# Shaping a nanobody against release factor A

The target is protein subunit release factor A from Chryseobacterium, possibly a single domain of it: MENKEELTNRLKNLLKRKEEFSILLENFNFQTKKEADQYIKNNQSKFDELKKITEEIREVKFLLMTPQEKNQYLEEQKKLKEKYSGN

The starting binder is a nanobody: QVQLVESGGGSVQAGGSLRLSCAASGSLSELSRVGWYRQAPGKQRELVAAITSGGSTAYADFVKGRFTISRDNAKNTVYLQMNSLKPEDTAVYYCKARKIVVSPFSDEEDYWGQGTQVTVSS

Predicted starting complex, target first:
């Protein structure tokens, strides 16, 4: 189990790594859907890595939350799920 | 608290060059990204170029190889070398810095300089 200091350092490093990948995609400005699709296809591994980093950031952020913050976060996620599912 | 001071703006003839500087009050290594944006009258502010703490760069399409962003960590300064300037490059140029915030609810804080005018006459 990572302690708070270890989780904080891990989050910091993930956020720095995210910046390095996301900047390479900063100029995502295309005239047509075909151009956009080709760019994504040509950079698929970068997009896949950015997705993985983003998911890991979300997980580490959850682990850094207090019990009260976790409960509030989970309740908000439940509300969003119910809202969009029509419950 | 990050303060950014831009310098190096001015008036130049078309085809000329200018070098913009953005000096940061803190350590540049604590800033995950620094970028240059510009705003011409009646237009929205737009990205020109950006550089990460790791040295990765991005440029807007209109730059077309004419501008180069660089950083000097020892001087806590980011530079924008602007060559082959055109009248349409006339704008106020702003430096923006991003500082990573290590928190469950926030990722970053953004800081802006006050801007430096670049005027390119034909």
């Amino acid at each position: 189990m990572e302690n708070k200091e270890e989780l904080t350092n891990r989050l910091k490093n993930l956020l720095k790594r995210k910046e390095e990948f996301s900047i390479l995609l900063e100029n995502f400005n295309f005239q047509t859907k075909k151009e956009a699709d080709q760019y994504i296809k040509n950079n698929q591994s970068k997009f896949d890595e950015l997705k993985k980093i983003t998911e890991e950031i979300r997980e580490v952020k959850f682990l850094l939350m207090t019990p009260q913050e976790k409960n509030q976060y989970l309740e908000e996620q439940k509300k969003l799920k119910e809202k969009y599912s029509g419950n | 608290q990050v303060q950014l001071v831009e310098s190096g703006g001015g008036s130049v003839q078309a085809g000329g060059s200018l070098r913009l500087s953005c000096a940061a009050s803190g350590s540049l290594s604590e800033l995950s990204r620094v970028g240059w944006y510009r705003q011409a009258p009646g237009k929205q502010r737009e990205l020109v170029a950006a550089i990460t703490s790791g040295g990765s760069t991005a440029y807007a399409d209109f730059v077309k190889g004419r501008f180069t962003i660089s950083r000097d960590n020892a001087k806590n300064t980011v530079y924008l070398q602007m060559n082959s300037l055109k009248p349409e490059d006339t704008a106020v140029y702003y430096c923006k810095a991003r500082k990573i915030v290590v928190s469950p609810f926030s990722d970053e804080e953004d800081y802006w300089g006050q801007g430096t005018q670049v005027t390119v006459s034909s």

The site is mostly helical. One stretch of the target presents Leu11, Lys12, Leu15 and Lys16, followed by Glu19, Glu20, Ile23 and Glu26, while Lys61, Met65 and Glu69 lie further along the chain. Numbering is sequential along each chain, not by an antibody scheme.

All structures and binding effects here are computed predictions, not measurements. Each step alters the working design, the best binder so far. Changed residues belong to the binder, and the partners they touch belong to the target.

## The CDR3 and CDR2 loops

Step 1 makes S103Y and D107E in CDR3. Ser103 grazes target Leu11 and Lys61, while Asp107 rests on Leu15 and forms a salt bridge with Lys61. Does the pair improve binding?

Prediction: no, it makes binding worse. Glu107 keeps the bridge, but Tyr103 finds no steady partner and the loop loses contact with target Met65, perhaps displaced by the larger side chains.

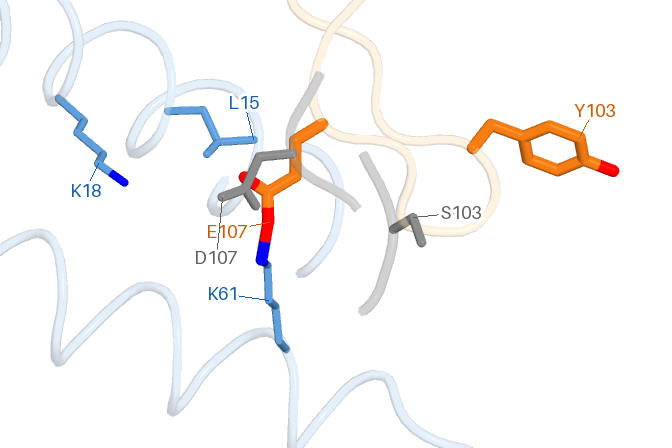
D107E and S103Y near target Leu15, Lys18 and Lys61, with old side chains gray, new ones orange and target residues blue. Dashes in these pictures mark polar contacts in a single prediction; the text counts only contacts that most of the models share.

Step 2 combines G55R, V102N and D107Y. Gly55 in CDR2 skims target Glu20, Val102 lies against Thr8, Leu11 and Lys12, and Asp107 pairs with Lys61. Does this favour binding or disfavour it?

Prediction: it strongly disfavours it, leaving no reliable placement. Losing both a nonpolar contact and a salt bridge may be responsible.

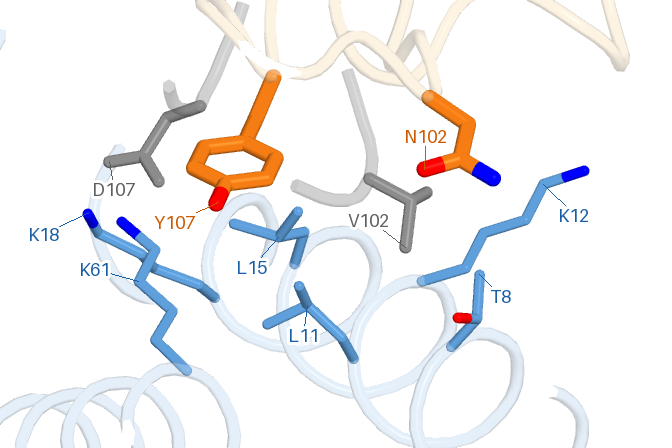
D107Y and V102N with target Thr8, Leu11, Lys12, Leu15, Lys18 and Lys61.

Step 3 tries G54T, S56R and V102A. Gly54 and Ser56 in CDR2 hydrogen-bond to target Glu20, and Val102 covers the Leu11 patch. Would the binder hold on more firmly?

Prediction: no, about as firmly as before. Thr54 and Arg56 still bond to Glu20, and Ala102 retains Leu11 and Lys12 but not Thr8. Small gains and losses may cancel.

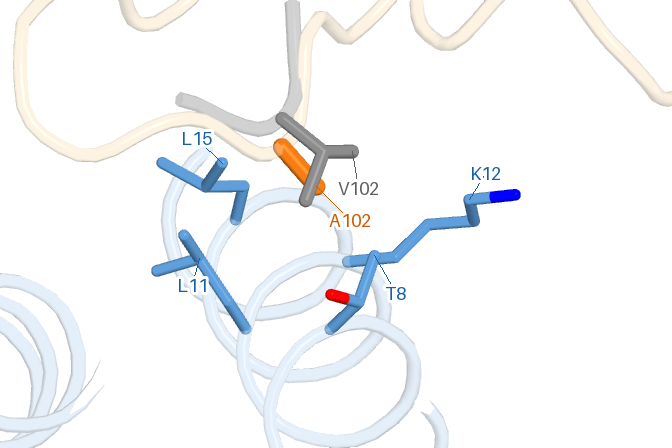
V102A with target Thr8, Leu11, Lys12 and Leu15.

## Around the acidic stretch

Step 4 brings S32D and R33Y in CDR1, with A58V in CDR2. Ser32 touches target Glu19, Arg33 bridges Glu19 and Glu26, and Ala58 meets Ile23 and Glu26. Would this variant bind less well than the working design?

Prediction: yes, far less well, with no dependable pose. Removing a positive charge and adding a negative one beside these glutamates probably hurts.

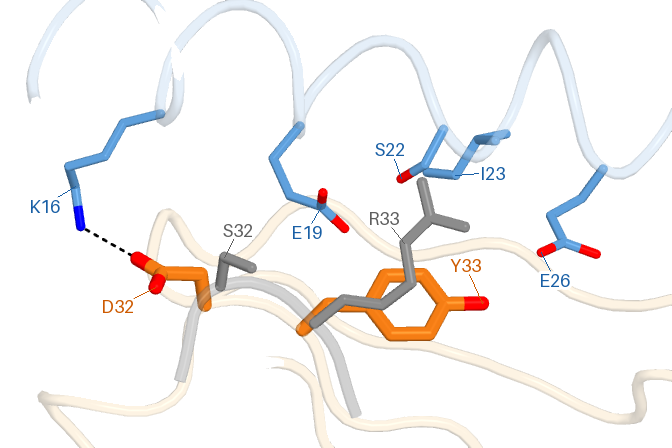
R33Y and S32D with target Lys16, Glu19, Ser22, Ile23 and Glu26.

Step 5 makes T52P, S56A and F105Y. Thr52 and Ser56 hydrogen-bond to target Glu20, while Phe105 in CDR3 leans on Met65 and Glu69. Do these changes render the binder less effective?

Prediction: yes, much less effective, and its position becomes uncertain. Neither proline nor alanine offers Glu20 a hydroxyl, a plausible cause.

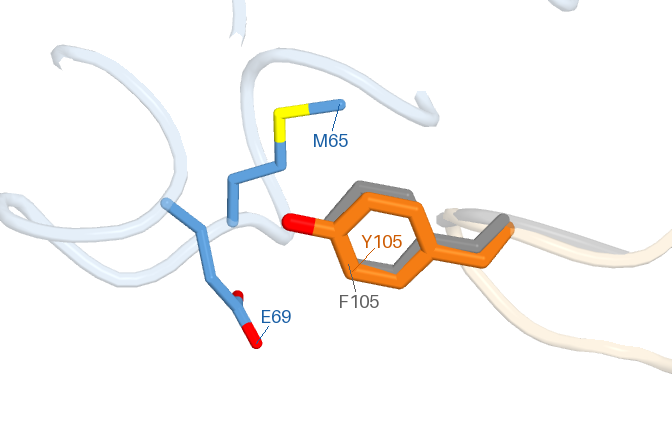
F105Y with target Met65 and Glu69.

Step 6 pairs G54P with Y59I in CDR2. The backbones of Gly54 and Tyr59 bond to target Glu20 and Asn27, respectively. Where does the variant land relative to the working design?

Prediction: below it. Both bonds disappear, which likely explains the drop. Pro54 still touches Glu20, but proline has no backbone NH to donate.

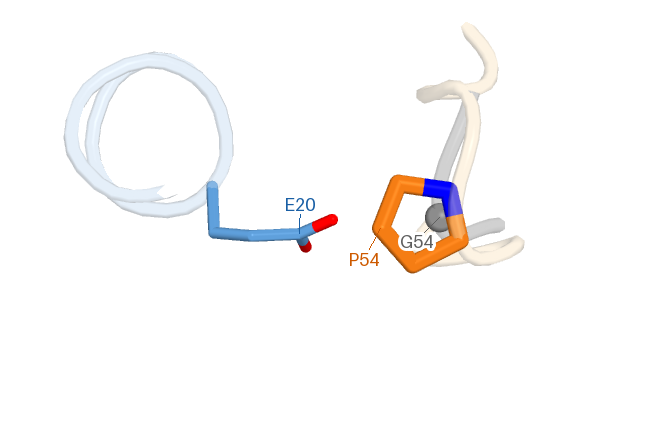
G54P with target Glu20.

Step 7 makes R98A and P104A in CDR3. Arg98 forms a salt bridge with target Glu19, and Pro104 nestles against Lys61, Leu64 and Met65. Does this improve binding?

Prediction: no, it makes binding far worse, with no trustworthy pose. The lost charge pair, a floppier loop, or both could be responsible.

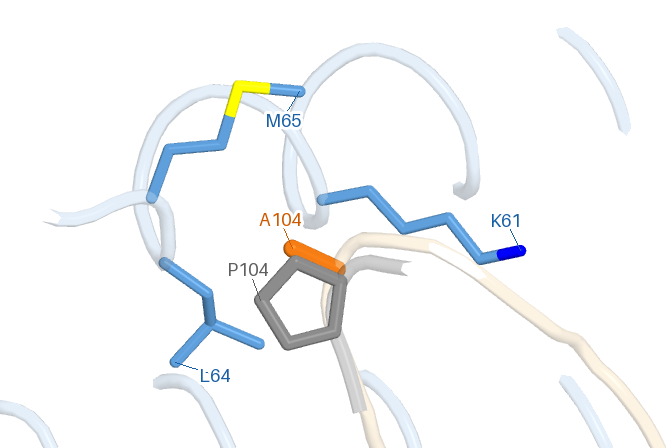
P104A with target Lys61, Leu64 and Met65.

Step 8 combines R33K, S53M and I100A. Arg33 bridges target Glu19 and Glu26, Ser53 brushes Glu20, and Ile100 in CDR3 covers Leu15 and Lys16. Is binding favoured or disfavoured?

Prediction: heavily disfavoured, and no clear arrangement emerges. Lysine keeps the charge but may not span both glutamates, while alanine offers Leu15 little surface.

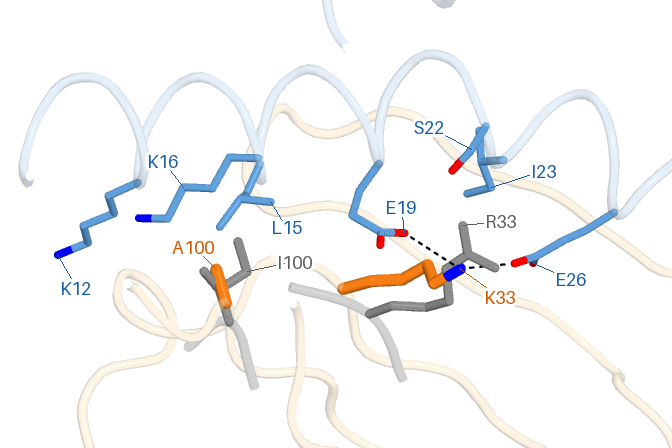
R33K and I100A with target Lys12, Leu15, Lys16, Glu19, Ser22, Ile23 and Glu26.

## Along the helix from Leu11 to Ile23

Step 9 makes S56T, V102I and E108Y. Ser56 bonds to target Glu20, Val102 sits on the Leu11 patch, and Glu108 in CDR3 has no steady partner. Would the binder hold on more firmly?

Prediction: yes, more firmly, and this becomes the working design. Thr56 keeps its bond and also reaches target Ile23 and Leu24, while Ile102 covers the same patch as valine. Tyr108 lies against Leu15 and Glu19 and bonds to the Leu15 backbone. Added packing and less negative charge near Glu19 may both help.

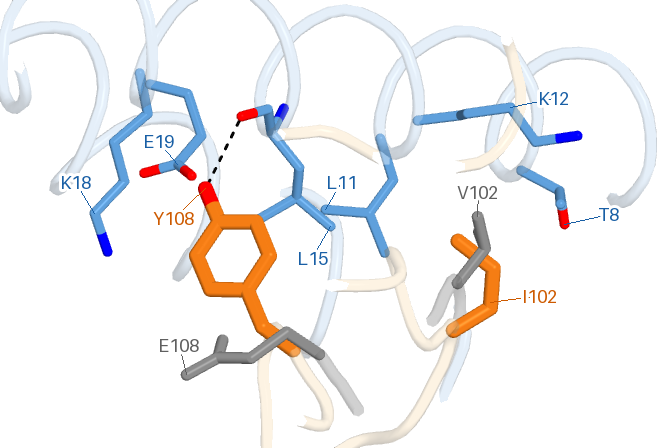
V102I and E108Y with target Thr8, Leu11, Lys12, Leu15, Lys18 and Glu19.

Step 10 tries S29E and I100W. The backbone of Ser29 in CDR1 now bonds to target Lys16, and Ile100 touches Lys12, Leu15 and Lys16. Would this variant bind less well?

Prediction: yes, less well. Both positions lose Lys16, suggesting that extra bulk or an opposite charge does not ensure a fit.

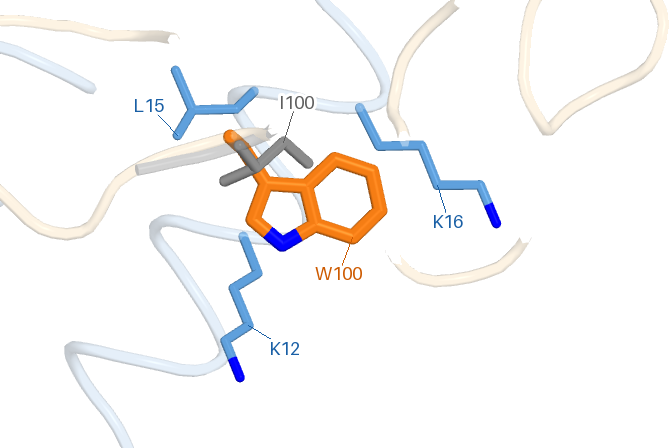
I100W with target Lys12, Leu15 and Lys16.

Step 11 makes T52R and D107L. Thr52 bonds to target Glu20 and touches Glu19 and Ile23, while Asp107 now bridges Lys18 and Lys61. Is the binder rendered less effective?

Prediction: yes, far less effective, without a credible pose. Arginine may be too long here, and leucine cannot pair with the lysines.

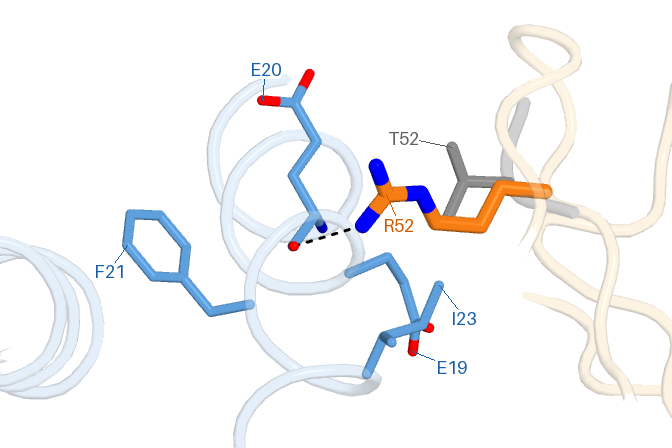
T52R with target Glu19, Glu20, Phe21 and Ile23.

Step 12 combines G54S, V101I and I102V. Gly54 bonds to target Glu20, Val101 grazes Leu15, and Ile102 contacts Thr8, Leu11 and Lys12. Where does this variant land?

Prediction: below the working design. Each position keeps its partners, and contacts elsewhere shift both ways, so the cause is unclear.

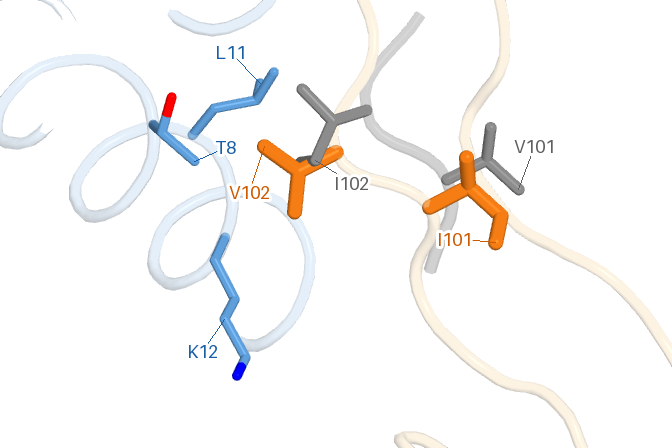
I102V and V101I with target Thr8, Leu11 and Lys12.

Step 13 pairs T52N with S103Y. Thr52 bonds to target Glu20 beside Ile23, and the Ser103 backbone now bonds to Lys61. Does this improve binding?

Prediction: no, binding is far worse and the placement unresolved. Asparagine may not match threonine's compact fit, though Tyr103 also appeared in the setback of step 1.

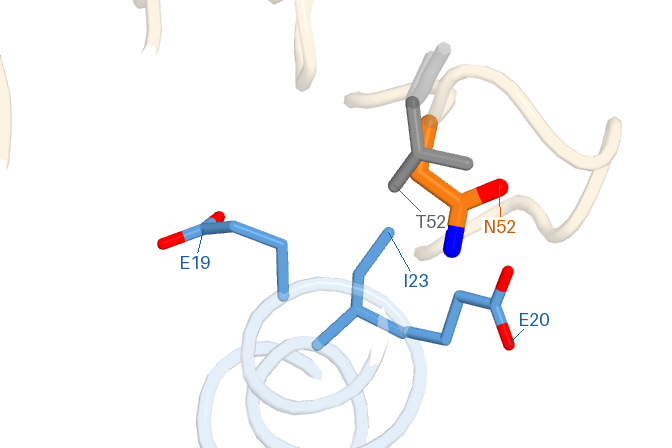
T52N with target Glu19, Glu20 and Ile23.

## CDR1, CDR2 and the edges of the site

Step 14 makes R33L, S53E and I102N. Arg33 bridges target Glu19 and Glu26, Ser53 skims Lys16 and Glu20, and Ile102 covers the Leu11 patch. Does this favour or disfavour binding?

Prediction: it greatly disfavours it. Glu53 gains a salt bridge to Lys16, but Leu33 forms none and Asn102 keeps only Thr8. The losses apparently outweigh the gain.

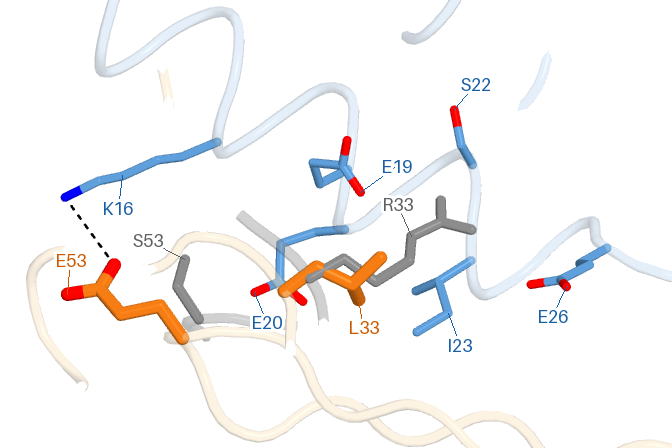
R33L and S53E with target Lys16, Glu19, Glu20, Ser22, Ile23 and Glu26.

Step 15 tries E30D in CDR1 and I51F in CDR2. Glu30 has no lasting target contact, and Ile51 only brushes Ile23. Would the grip be firmer?

Prediction: yes, firmer, so both changes join the working design. Neither new residue steadily touches the target, but binder framework residues Tyr37 and Leu47 gain contacts with target Glu26 and Asn27 as a few others fade. Any benefit is probably indirect.

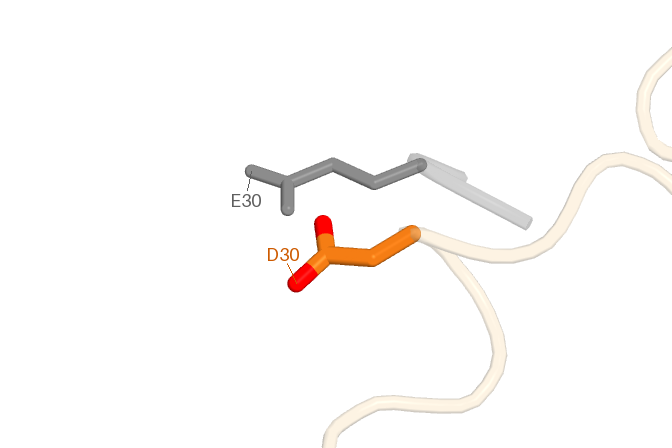
E30D, with no target residue close enough to draw.

Step 16 makes I100E and P104E. Ile100 rests on target Leu15 and Lys16, while Pro104 now only grazes Lys61, Met65 and Glu69. Would this variant bind less well?

Prediction: yes, less well. Glu100 forms a salt bridge with Lys16, but Glu104 sits near target Glu69, where repulsion may outweigh that gain.

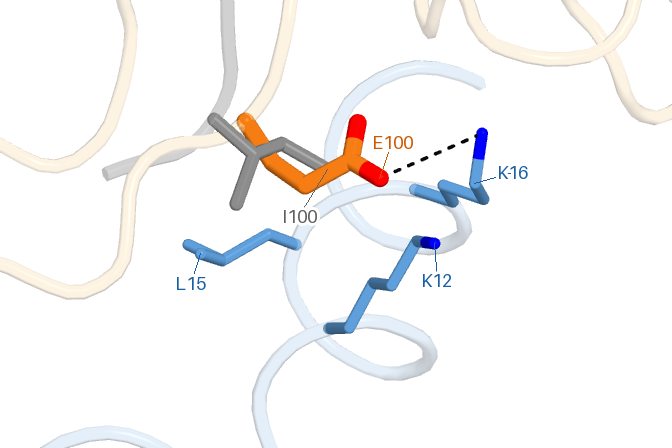
I100E with target Lys12, Leu15 and Lys16.

## The whole interface

The best design comes from step 15 and carries E30D, I51F, S56T, V102I and E108Y: QVQLVESGGGSVQAGGSLRLSCAASGSLSDLSRVGWYRQAPGKQRELVAAFTSGGTTAYADFVKGRFTISRDNAKNTVYLQMNSLKPEDTAVYYCKARKIVISPFSDYEDYWGQGTQVTVSS

It is predicted to bind far better than the start, with moderate confidence in the modelled interface.

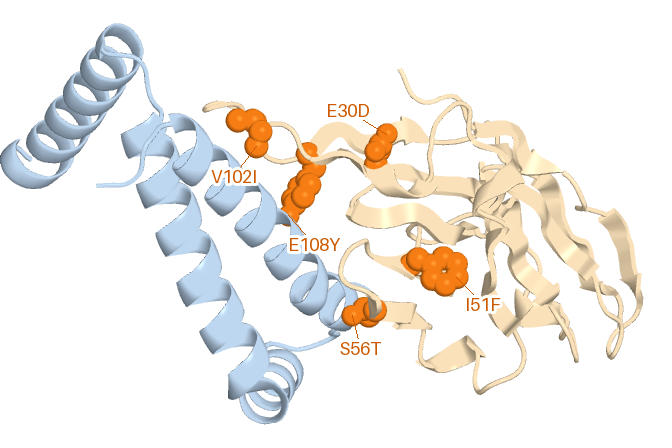
The final complex, target pale blue and binder pale orange, with side chains that differ from the start as orange spheres.

Because changes came in groups, individual roles remain inferences. The predictions favour binder Arg33 and Arg98 facing target Glu19, with Arg33 also reaching Glu26. Around target Glu20 they favour small hydrogen-bond donors: Thr52, Thr56 and the Gly54 backbone. In CDR3 they favour nonpolar Ile100 and Ile102 over the target's Leu15 and Leu11, aromatic Tyr108 beside Leu15, and acidic Asp107 paired with Lys18 and Lys61.

They argue against replacing binder Arg33, Thr52 or Asp107, putting asparagine at 102 or tyrosine at 103, and adding acids beside target glutamates. A new salt bridge is not by itself enough to improve predicted binding.